User: The target is the regulatory protein RecX from Pasteurellaceae.

Target sequence: MSGKNWQSDRRFTENYLHYRSQKGYGLNRIKQELFQLKGISSEIVEDVLAEMDIDWFEIAHSVLRKKFPHYAQEQDFKMKQKIWRYMLSHGFQSEEFADLVGSGENEFY

Starting nanobody, numbered sequentially along the chain: QVQLQESGGGLVQPGGSLRLSCAASGDTSGIYIVGWYRQAPGHQRELVAVKLDEDGSLYTESVKGRFTISRDNARKMVYLQMNSLKPEDTAVYYCNALVLPPDGSYSDNDRYWGQGTQVTVSS

Backbone model:
């Protein structure tokens, strides 16, 4: 572990993870932001995350309900593509939301 | 495009206070994270404070409790109130803005920097 004040970086990472996850961002986006802001590696983020209790599936579900309140009944392929692009760009992994989009196609792909 | 201009630096005695200001101009509607960085001679630029949104602020450990970042969106201003200044705080301070592109991707081209303002803490 290289860098000045690595313990301070871990505390910063913990606070950042808590704050951003509660604002509806997924882990992949948060990792990108931490690297840009402070050069914090994904390995440090994973080490810190292991000590936290963040339910990424619940966060993804909350975001889907708020942004796409009819996601479970959606039949339009273009709308489903929009939902997928939105969730991925906000840092969620496909396994966190694919089952929730409510399409037999997403369940089989 | 975003332009940032710092002001408020200067010479101050240990224990003193300064308030840095950063004026943002141009297309400021996309700014979503603002921050202050500093660079001392012979050192790399380091993060001091970030303002994540309306109510989120994070600080590097060495300034926590002494510095306060704030943002006034109506005036398009970012501030750094620096109290209990120490000689170790001597540096050029830079304002930084992170702009979220319309498609949500993040890249180095979406960061903007000011010119810097010198803070010197000396007895």
């Amino acid at each position: 572990m290289s860098g000045k004040n690595w313990q301070s970086d871990r505390r910063f990472t913990e606070n950042y993870l808590h704050y951003r996850s509660q604002k509806g961002y997924g882990l992949n986006r948060i990792k990108q932001e931490l690297f840009q802001l402070k050069g914090i590696s994904s390995e440090i983020v994973e080490d810190v995350l292991a000590e936290m209790d963040i339910d990424w599936f619940e966060i993804a579900h909350s975001v889907l309900r708020k942004k796409f309140p009819h996601y479970a009944q959606e039949q339009d392929f273009k709308m489903k593509q929009k939902i997928w692009r939105y969730m991925l760009s906000h840092g969620f992994q496909s396994e966190e939301f694919a089952d929730l989009v409510g399409s037999g196609e997403n369940e089989f792909y | 495009q975003v332009q940032l201009q710092e002001s408020g630096g200067g010479l101050v005695q240990p224990g003193g206070s300064l308030r840095l200001s950063c004026a943002a101009s141009g297309d400021t509607s996309g700014i979503y994270i603002v921050g202050w960085y500093r660079q001392a001679p012979g050192h790399q630029r380091e993060l001091v404070a970030v303002k994540l949104d309306e109510d989120g602020s994070l600080y590097t450990e060495s300034v926590k409790g002494r510095f306060t970042i704030s943002r006034d969106n109506a005036r398009k201003m970012v501030y750094l109130q620096m109290n209990s200044l120490k000689p170790e705080d001597t540096a050029v301070y830079y304002c930084n803005a992170l702009v979220l592109p319309p498609d949500g991707s993040y890249s180095d081209n979406d960061r903007y920097w000011g010119q810097g303002t010198q803070v010197t803490v000396s007895s």

Reply: All structures and binding outcomes here are computational predictions, and none has been measured.

User: What does L52M+D53Y do to the starting nanobody?

Reply: The pair is predicted to be strongly deleterious. In the starting CDR2, L52 rests against the target's Y16 and Y19, while D53 hydrogen-bonds to Y19 and forms a salt bridge with K23. The variant cannot be placed reliably on the target. Losing the negative charge is a plausible cause, but the two edits cannot be separated.

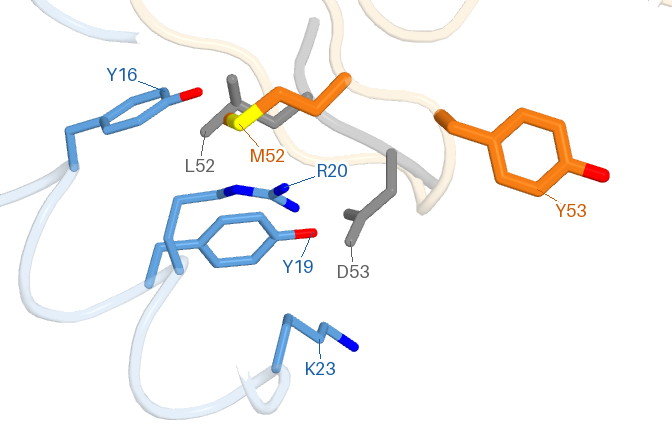
L52M+D53Y near the target's Y16, Y19, R20 and K23, with old side chains gray, new ones orange and target residues blue. Here and below, any dashes link polar atoms that lie close in one sampled model; the text counts only contacts that most of the models share.

User: What about I33R in CDR1?

Reply: It is predicted to be strongly deleterious. The binder's I33 only grazes the target's Y16 and L37, and with arginine no dependable binding mode emerges. A long, charged side chain probably fits poorly beside those largely hydrophobic residues.

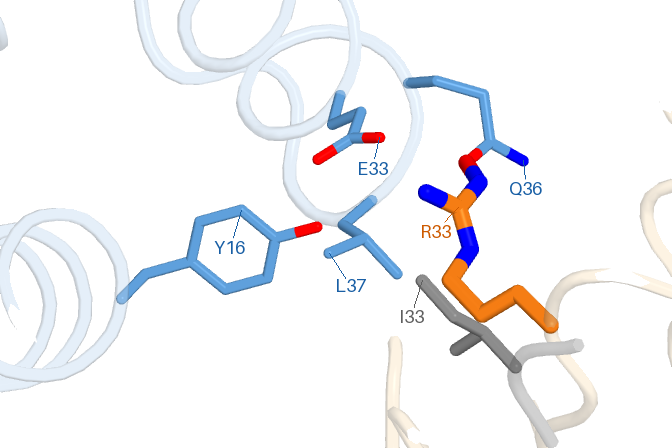
I33R with the target's Y16, E33, Q36 and L37.

User: And G56F in CDR2?

Reply: This edit is predicted to be deleterious, so the starting design remains the current lead. G56 lightly brushes the target's Y19. Phenylalanine could in principle stack there, but the variant's placement is uncertain, so the ring may not be accommodated.

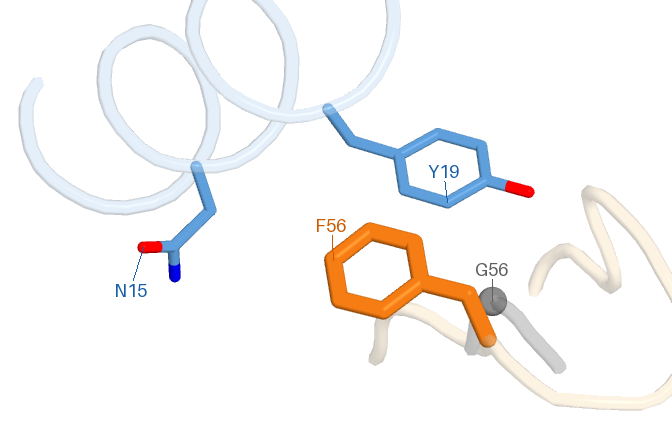
G56F beside the target's N15 and Y19.

User: How does S107R in CDR3 fare?

Reply: S107R is predicted to be beneficial and gives the new current lead. Serine has no consistent target contact, and arginine only skims the target's Q32, but the nanobody settles differently. Its L52 and D53 gain packing and a salt bridge, respectively, with the target's R20, and its L98 meets the target's Q36.

In exchange, the binder's Y32 and Y37 lose hydrogen bonds to the target's R29 and L37 backbone, and its L47 leaves the target's F12. The benefit seems to be indirect.

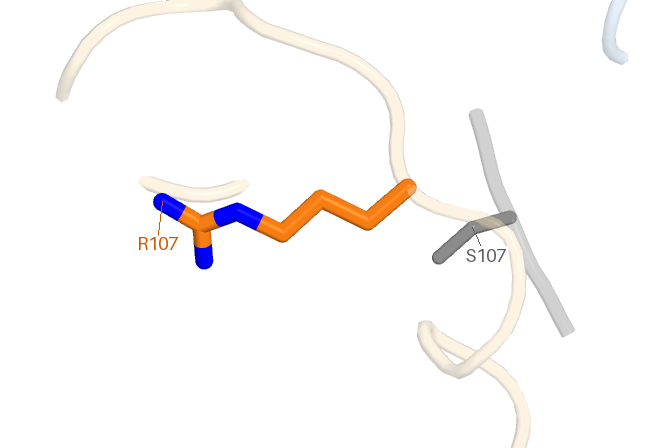
S107R, with the old binder laid onto the new pose and no target residue close enough to draw.

User: What if that position changes again, with R107P?

Reply: The edit is predicted to be deleterious, so R107 stays. Proline trades a faint contact with the target's Q32 for one with Q36. Some framework contacts return, but the binder's D53 loses its salt bridge to the target's R20, and its R111 loses a hydrogen bond to the target's Q36. Proline's rigid backbone may reshape CDR3.

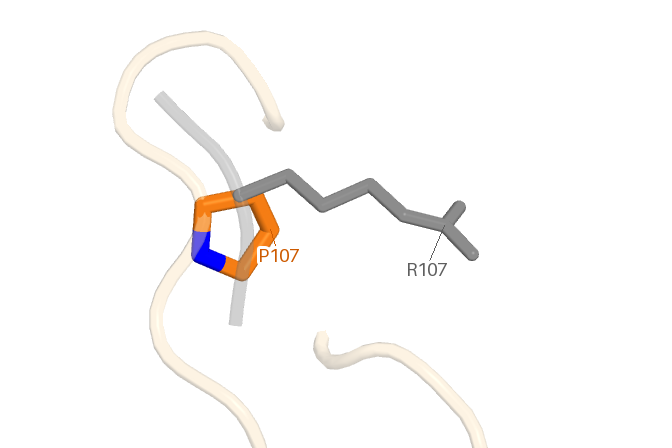
R107P, with the old binder laid onto the new pose and no target residue within drawing range.

User: What happens with Y32F+L98I, in CDR1 and CDR3?

Reply: Together they are predicted to be strongly deleterious. The binder's F32 still lies against the target's R29, adding a backbone hydrogen bond to it and contact with the target's Q32. I98 meets the target's Q36, as leucine does. The binder's Y106 loses its hydrogen bond to the target's S89 backbone, but other contacts appear, so the contacts hardly explain so large a drop.

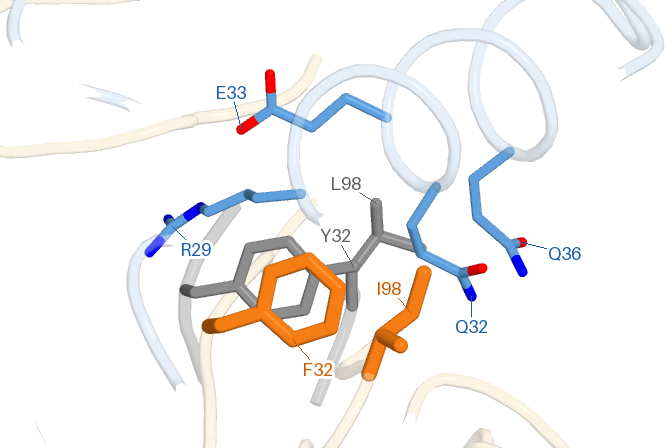
Y32F+L98I with the target's R29, Q32, E33 and Q36.

User: And L98V alone?

Reply: That is predicted to be strongly deleterious. L98 leans on the target's Q36 in the current lead, whereas the valine variant has no reliable placement. Valine is shorter and, like isoleucine, branches next to the backbone, so leucine's shape may matter as well as its hydrophobicity.

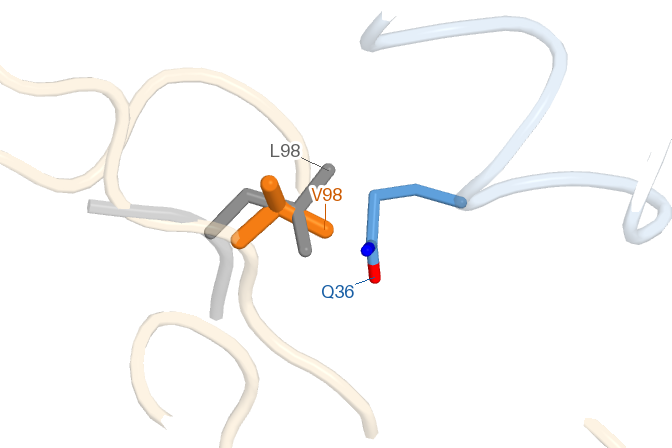
L98V next to the target's Q36.

User: What does L98G+V99T do?

Reply: This variant is also predicted to be strongly deleterious. Glycine removes the side chain that meets the target's Q36, while V99 has no regular target contact to lose. No trustworthy complex emerges. That fits a need for leucine at 98, although threonine could contribute.

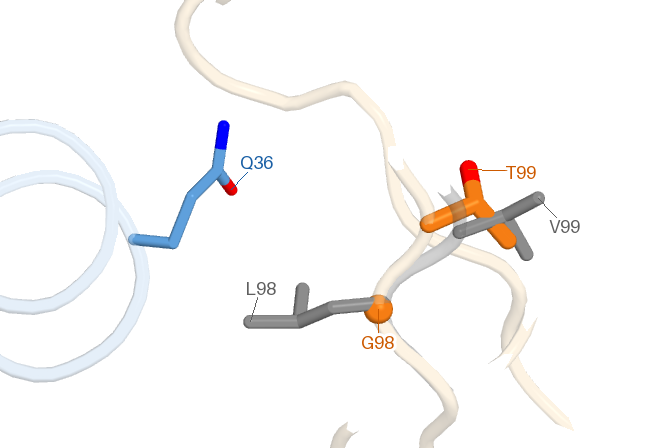
L98G+V99T near the target's Q36, with the variant laid onto the earlier design's pose.

User: How about G104I+R111T, both in CDR3?

Reply: The combination is predicted to be deleterious. Glycine's slight contact with the target's L88 gives way to isoleucine packing against R85. The binder's R111 hydrogen-bonds to both the backbone and side chain of the target's Q36, and threonine keeps neither bond. The binder's L52 and D53 also lose their hold on the target's R20. These losses may outweigh the gains, though neither edit is isolated.

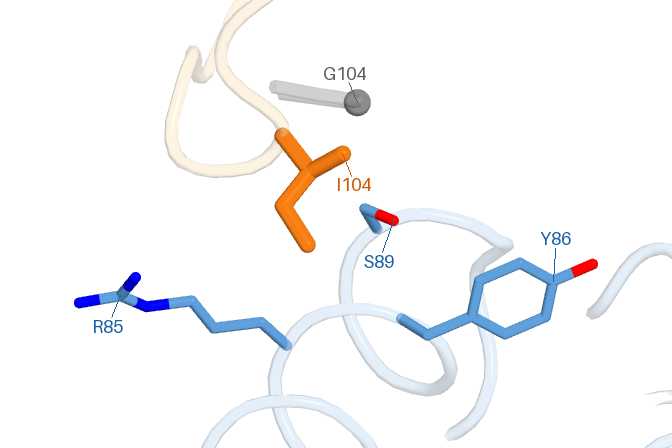
G104I with the target's R85, Y86 and S89, the old binder laid onto the new pose.

User: What about R111Q?

Reply: It is predicted to be strongly deleterious. Glutamine can donate hydrogen bonds, yet here it only brushes the target's Q36. The binder's Y37 regains its bond to the target's L37 backbone without rescuing the variant. Arginine's reach and guanidinium group probably suit Q36 better than either shorter, neutral replacement.

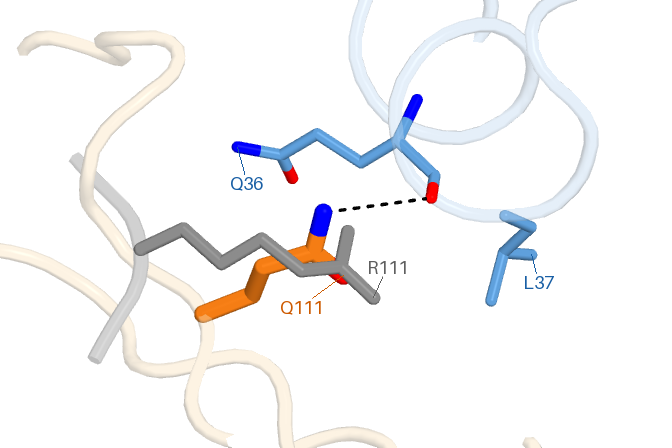
R111Q beside the target's Q36 and L37.

User: Back in CDR1, what does I33H do?

Reply: This edit is predicted to be strongly deleterious. In the current lead, the binder's I33 sits against the target's E33 and L37. Histidine keeps the L37 contact and hydrogen-bonds to the target's Y16, but the binder's Y32, L52 and L100 lose packing with the target's R29, R20 and S89, respectively. Together with I33R, this suggests a preference for a nonpolar side chain.

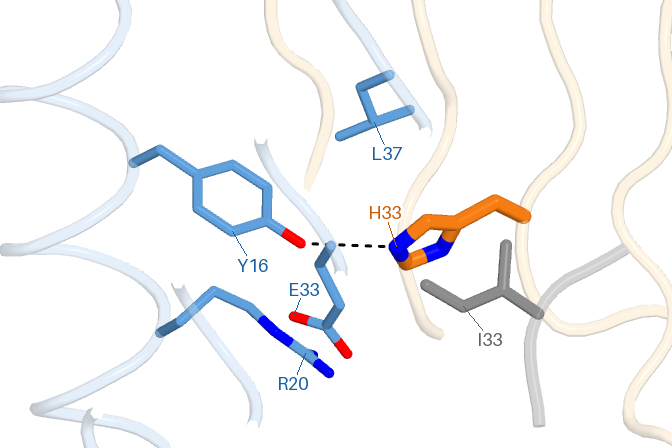
I33H among the target's Y16, R20, E33 and L37.

User: And S57T in CDR2?

Reply: S57T is predicted to be strongly deleterious. Serine just reaches the target's Y19, and threonine makes no lasting contact. The nanobody moves, recovering framework contacts while CDR3 loses its links to the target's S89 and a hydrogen bond to Q36. The local contacts do not explain why one methyl group costs so much.

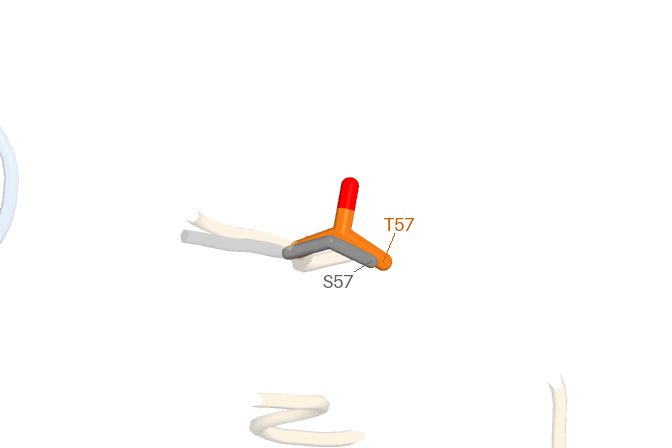
S57T, with the old binder laid onto the new pose and no target residue near enough to show.

User: What does Y32F do by itself?

Reply: Alone, it is predicted to be strongly deleterious. The binder's Y32 lies along the target's R29, and removing its hydroxyl leaves the binding mode unresolved. The hydroxyl may suit this charged patch, although it has no listed hydrogen bond in the current lead. This edit could also account for the result of Y32F+L98I.

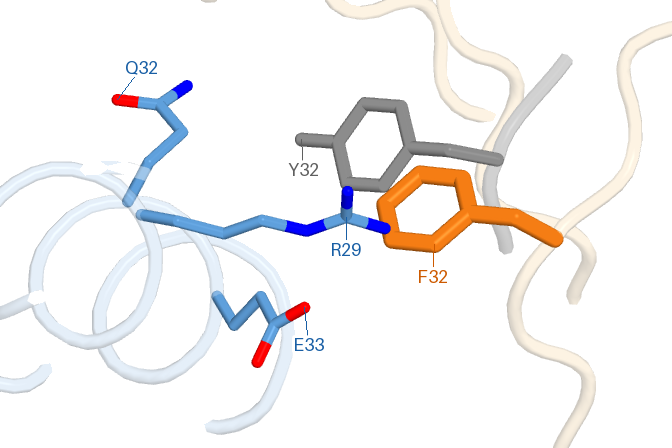
Y32F with the target's R29, Q32 and E33.

User: How does L52E+L100V fare?

Reply: The pair is predicted to be deleterious. Leucine at 52 contacts the target's Y16 and R20, while glutamate hydrogen-bonds to Y19 and Y25 and forms a salt bridge with R20. However, the nanobody repositions and its D53 loses that same partner, so the bridge is effectively swapped. In CDR3, V100 gives up leucine's packing with the target's S89 and only grazes R29. Either edit could be responsible.

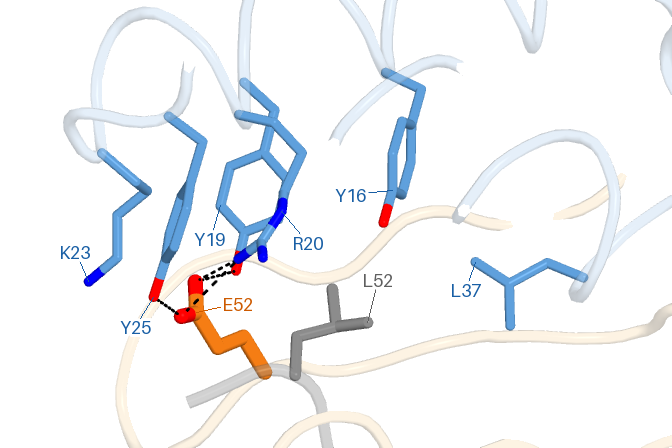
L52E with the target's Y16, Y19, R20, K23, Y25 and L37.

User: What about P102Y in CDR3?

Reply: It is predicted to be deleterious. Proline has a marginal contact with the target's R85, and tyrosine makes a backbone hydrogen bond to it. The binder's R111 also gains packing with the target's Q36. These gains do not explain the result, but proline may help hold the loop's shape.

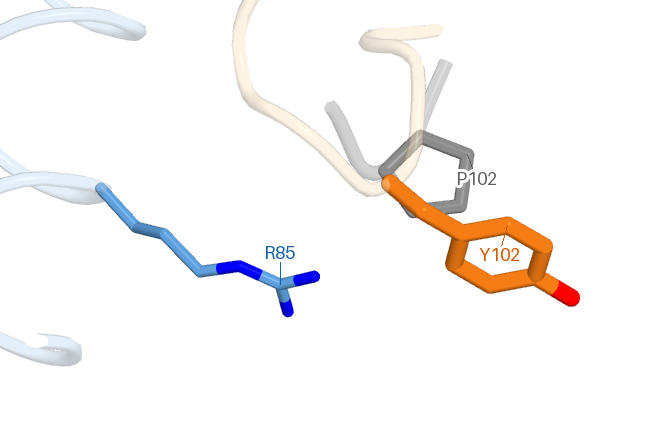
P102Y beside the target's R85.

User: And E54D in CDR2?

Reply: E54D is predicted to be beneficial, and joins S107R in the current lead. Glutamate has no stable target contact. Aspartate hydrogen-bonds to the target's Y19, nestles against Y19 and K23, and forms a salt bridge with R20. The shorter side chain seems to place the same charge better within this basic patch.

The nanobody also resettles, restoring framework contacts with the target's F12, L37 and K38, while CDR3 loses links to S89 and a hydrogen bond to Q36.

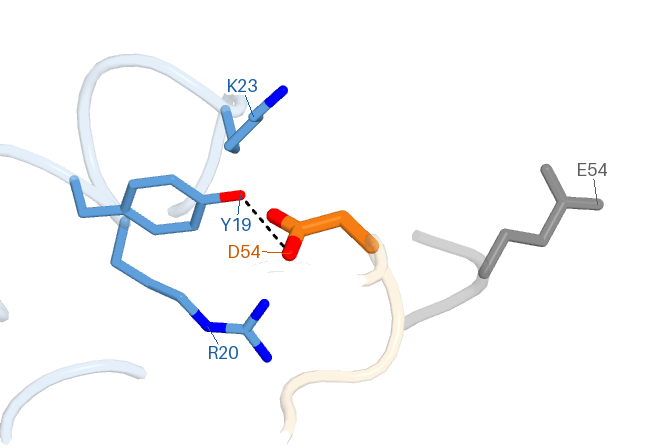
E54D with the target's Y19, R20 and K23.

User: What does G56K+L58F do in the same loop?

Reply: This pair is predicted to be beneficial and is carried into the current lead. K56 lies against the target's Y19, replacing glycine's backbone hydrogen bond to it. F58 keeps leucine's contacts with the target's F12 and Y16 and extends to N15 and Y19.

Broader packing on this aromatic helix face may outweigh the lost salt bridges, from the binder's D53 to the target's R29 and from its D54 to the target's R20. Neither edit can be credited alone.

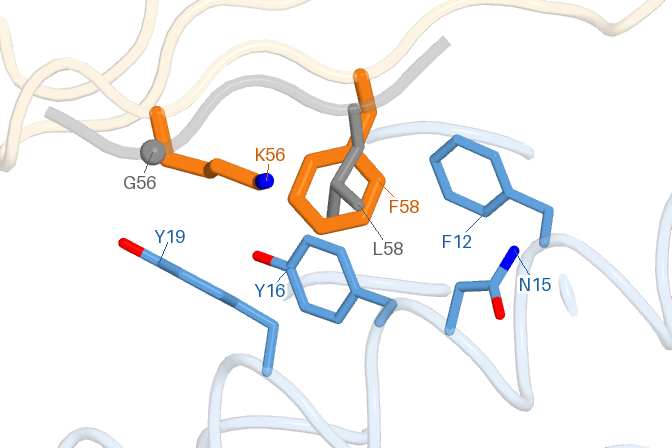
G56K+L58F against the target's F12, N15, Y16 and Y19.

User: What about D110R in CDR3?

Reply: The edit is predicted to be neutral and is not kept. Neither aspartate nor arginine engages the target consistently, which probably explains why reversing the charge matters so little.

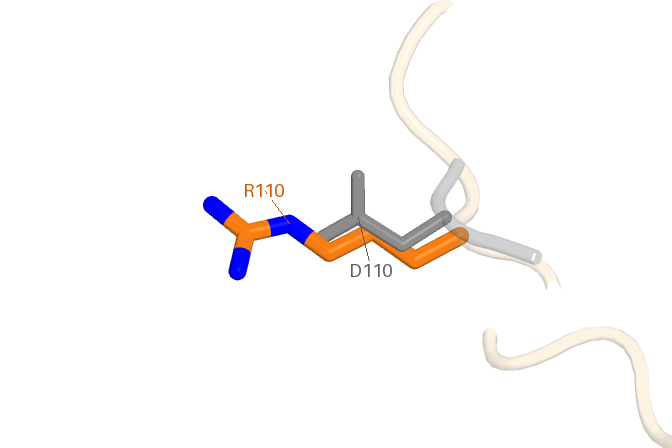
D110R, with no target residue close enough to draw.

User: And F58W?

Reply: Tryptophan is predicted to be deleterious here. F58 spans the target's F12, N15, Y16 and Y19, whereas W58 contacts L37 instead. The nanobody is displaced, and its Y37 and L47 lose their usual contacts. The larger ring system probably does not fit where phenylalanine does.

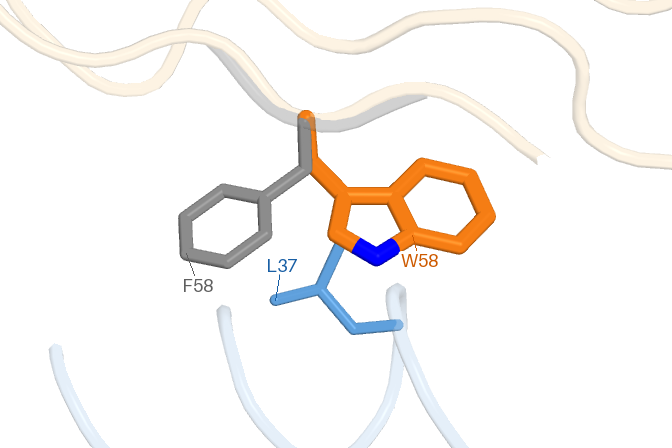
F58W by the target's L37, with the old binder laid onto the new pose.

User: Which design is best overall?

Reply: The design carrying E54D+G56K+L58F+S107R, which is predicted to bind far better than the start and has a confidently modelled interface.

Final sequence: QVQLQESGGGLVQPGGSLRLSCAASGDTSGIYIVGWYRQAPGHQRELVAVKLDDDKSFYTESVKGRFTISRDNARKMVYLQMNSLKPEDTAVYYCNALVLPPDGSYRDNDRYWGQGTQVTVSS

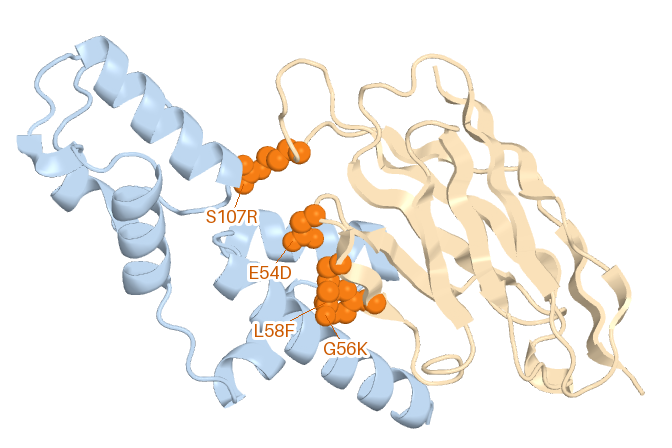
The whole final complex, with the target pale blue, the binder pale orange and side chains that differ from the start as orange spheres.

User: What does this target want from a binder?

Reply: The predictions favor a CDR2 that covers the target's F12, N15, Y16 and Y19 with hydrophobic surface, supplied by L52, F58 and the aliphatic stem of K56. Beside these, they favor short acidic side chains, with D53 pairing with the target's R20 and D54 hydrogen-bonding to its Y19.

The target's Q36 is the other anchor, met by the binder's L98 and hydrogen-bonded by its N109 and R111. The binder's Y106 covers the target's N28, R29, Q32, S89 and G91. In CDR1, the predictions favor nonpolar I33 and the hydroxyl-bearing Y32, which bonds to the target's E33. The binder's Y37, L47 and V50 complete the interface around the target's F12, L37 and K38. R107 is favored too, apparently indirectly.

On the binder, the predictions argue against polar replacements at 33, shorter side chains at 98 or 111, phenylalanine at 32 or 56, threonine at 57, tryptophan at 58, tyrosine at 102 and proline at 107. They also caution against judging an edit by a new hydrogen bond alone, since several variants gain one and are still predicted to bind worse.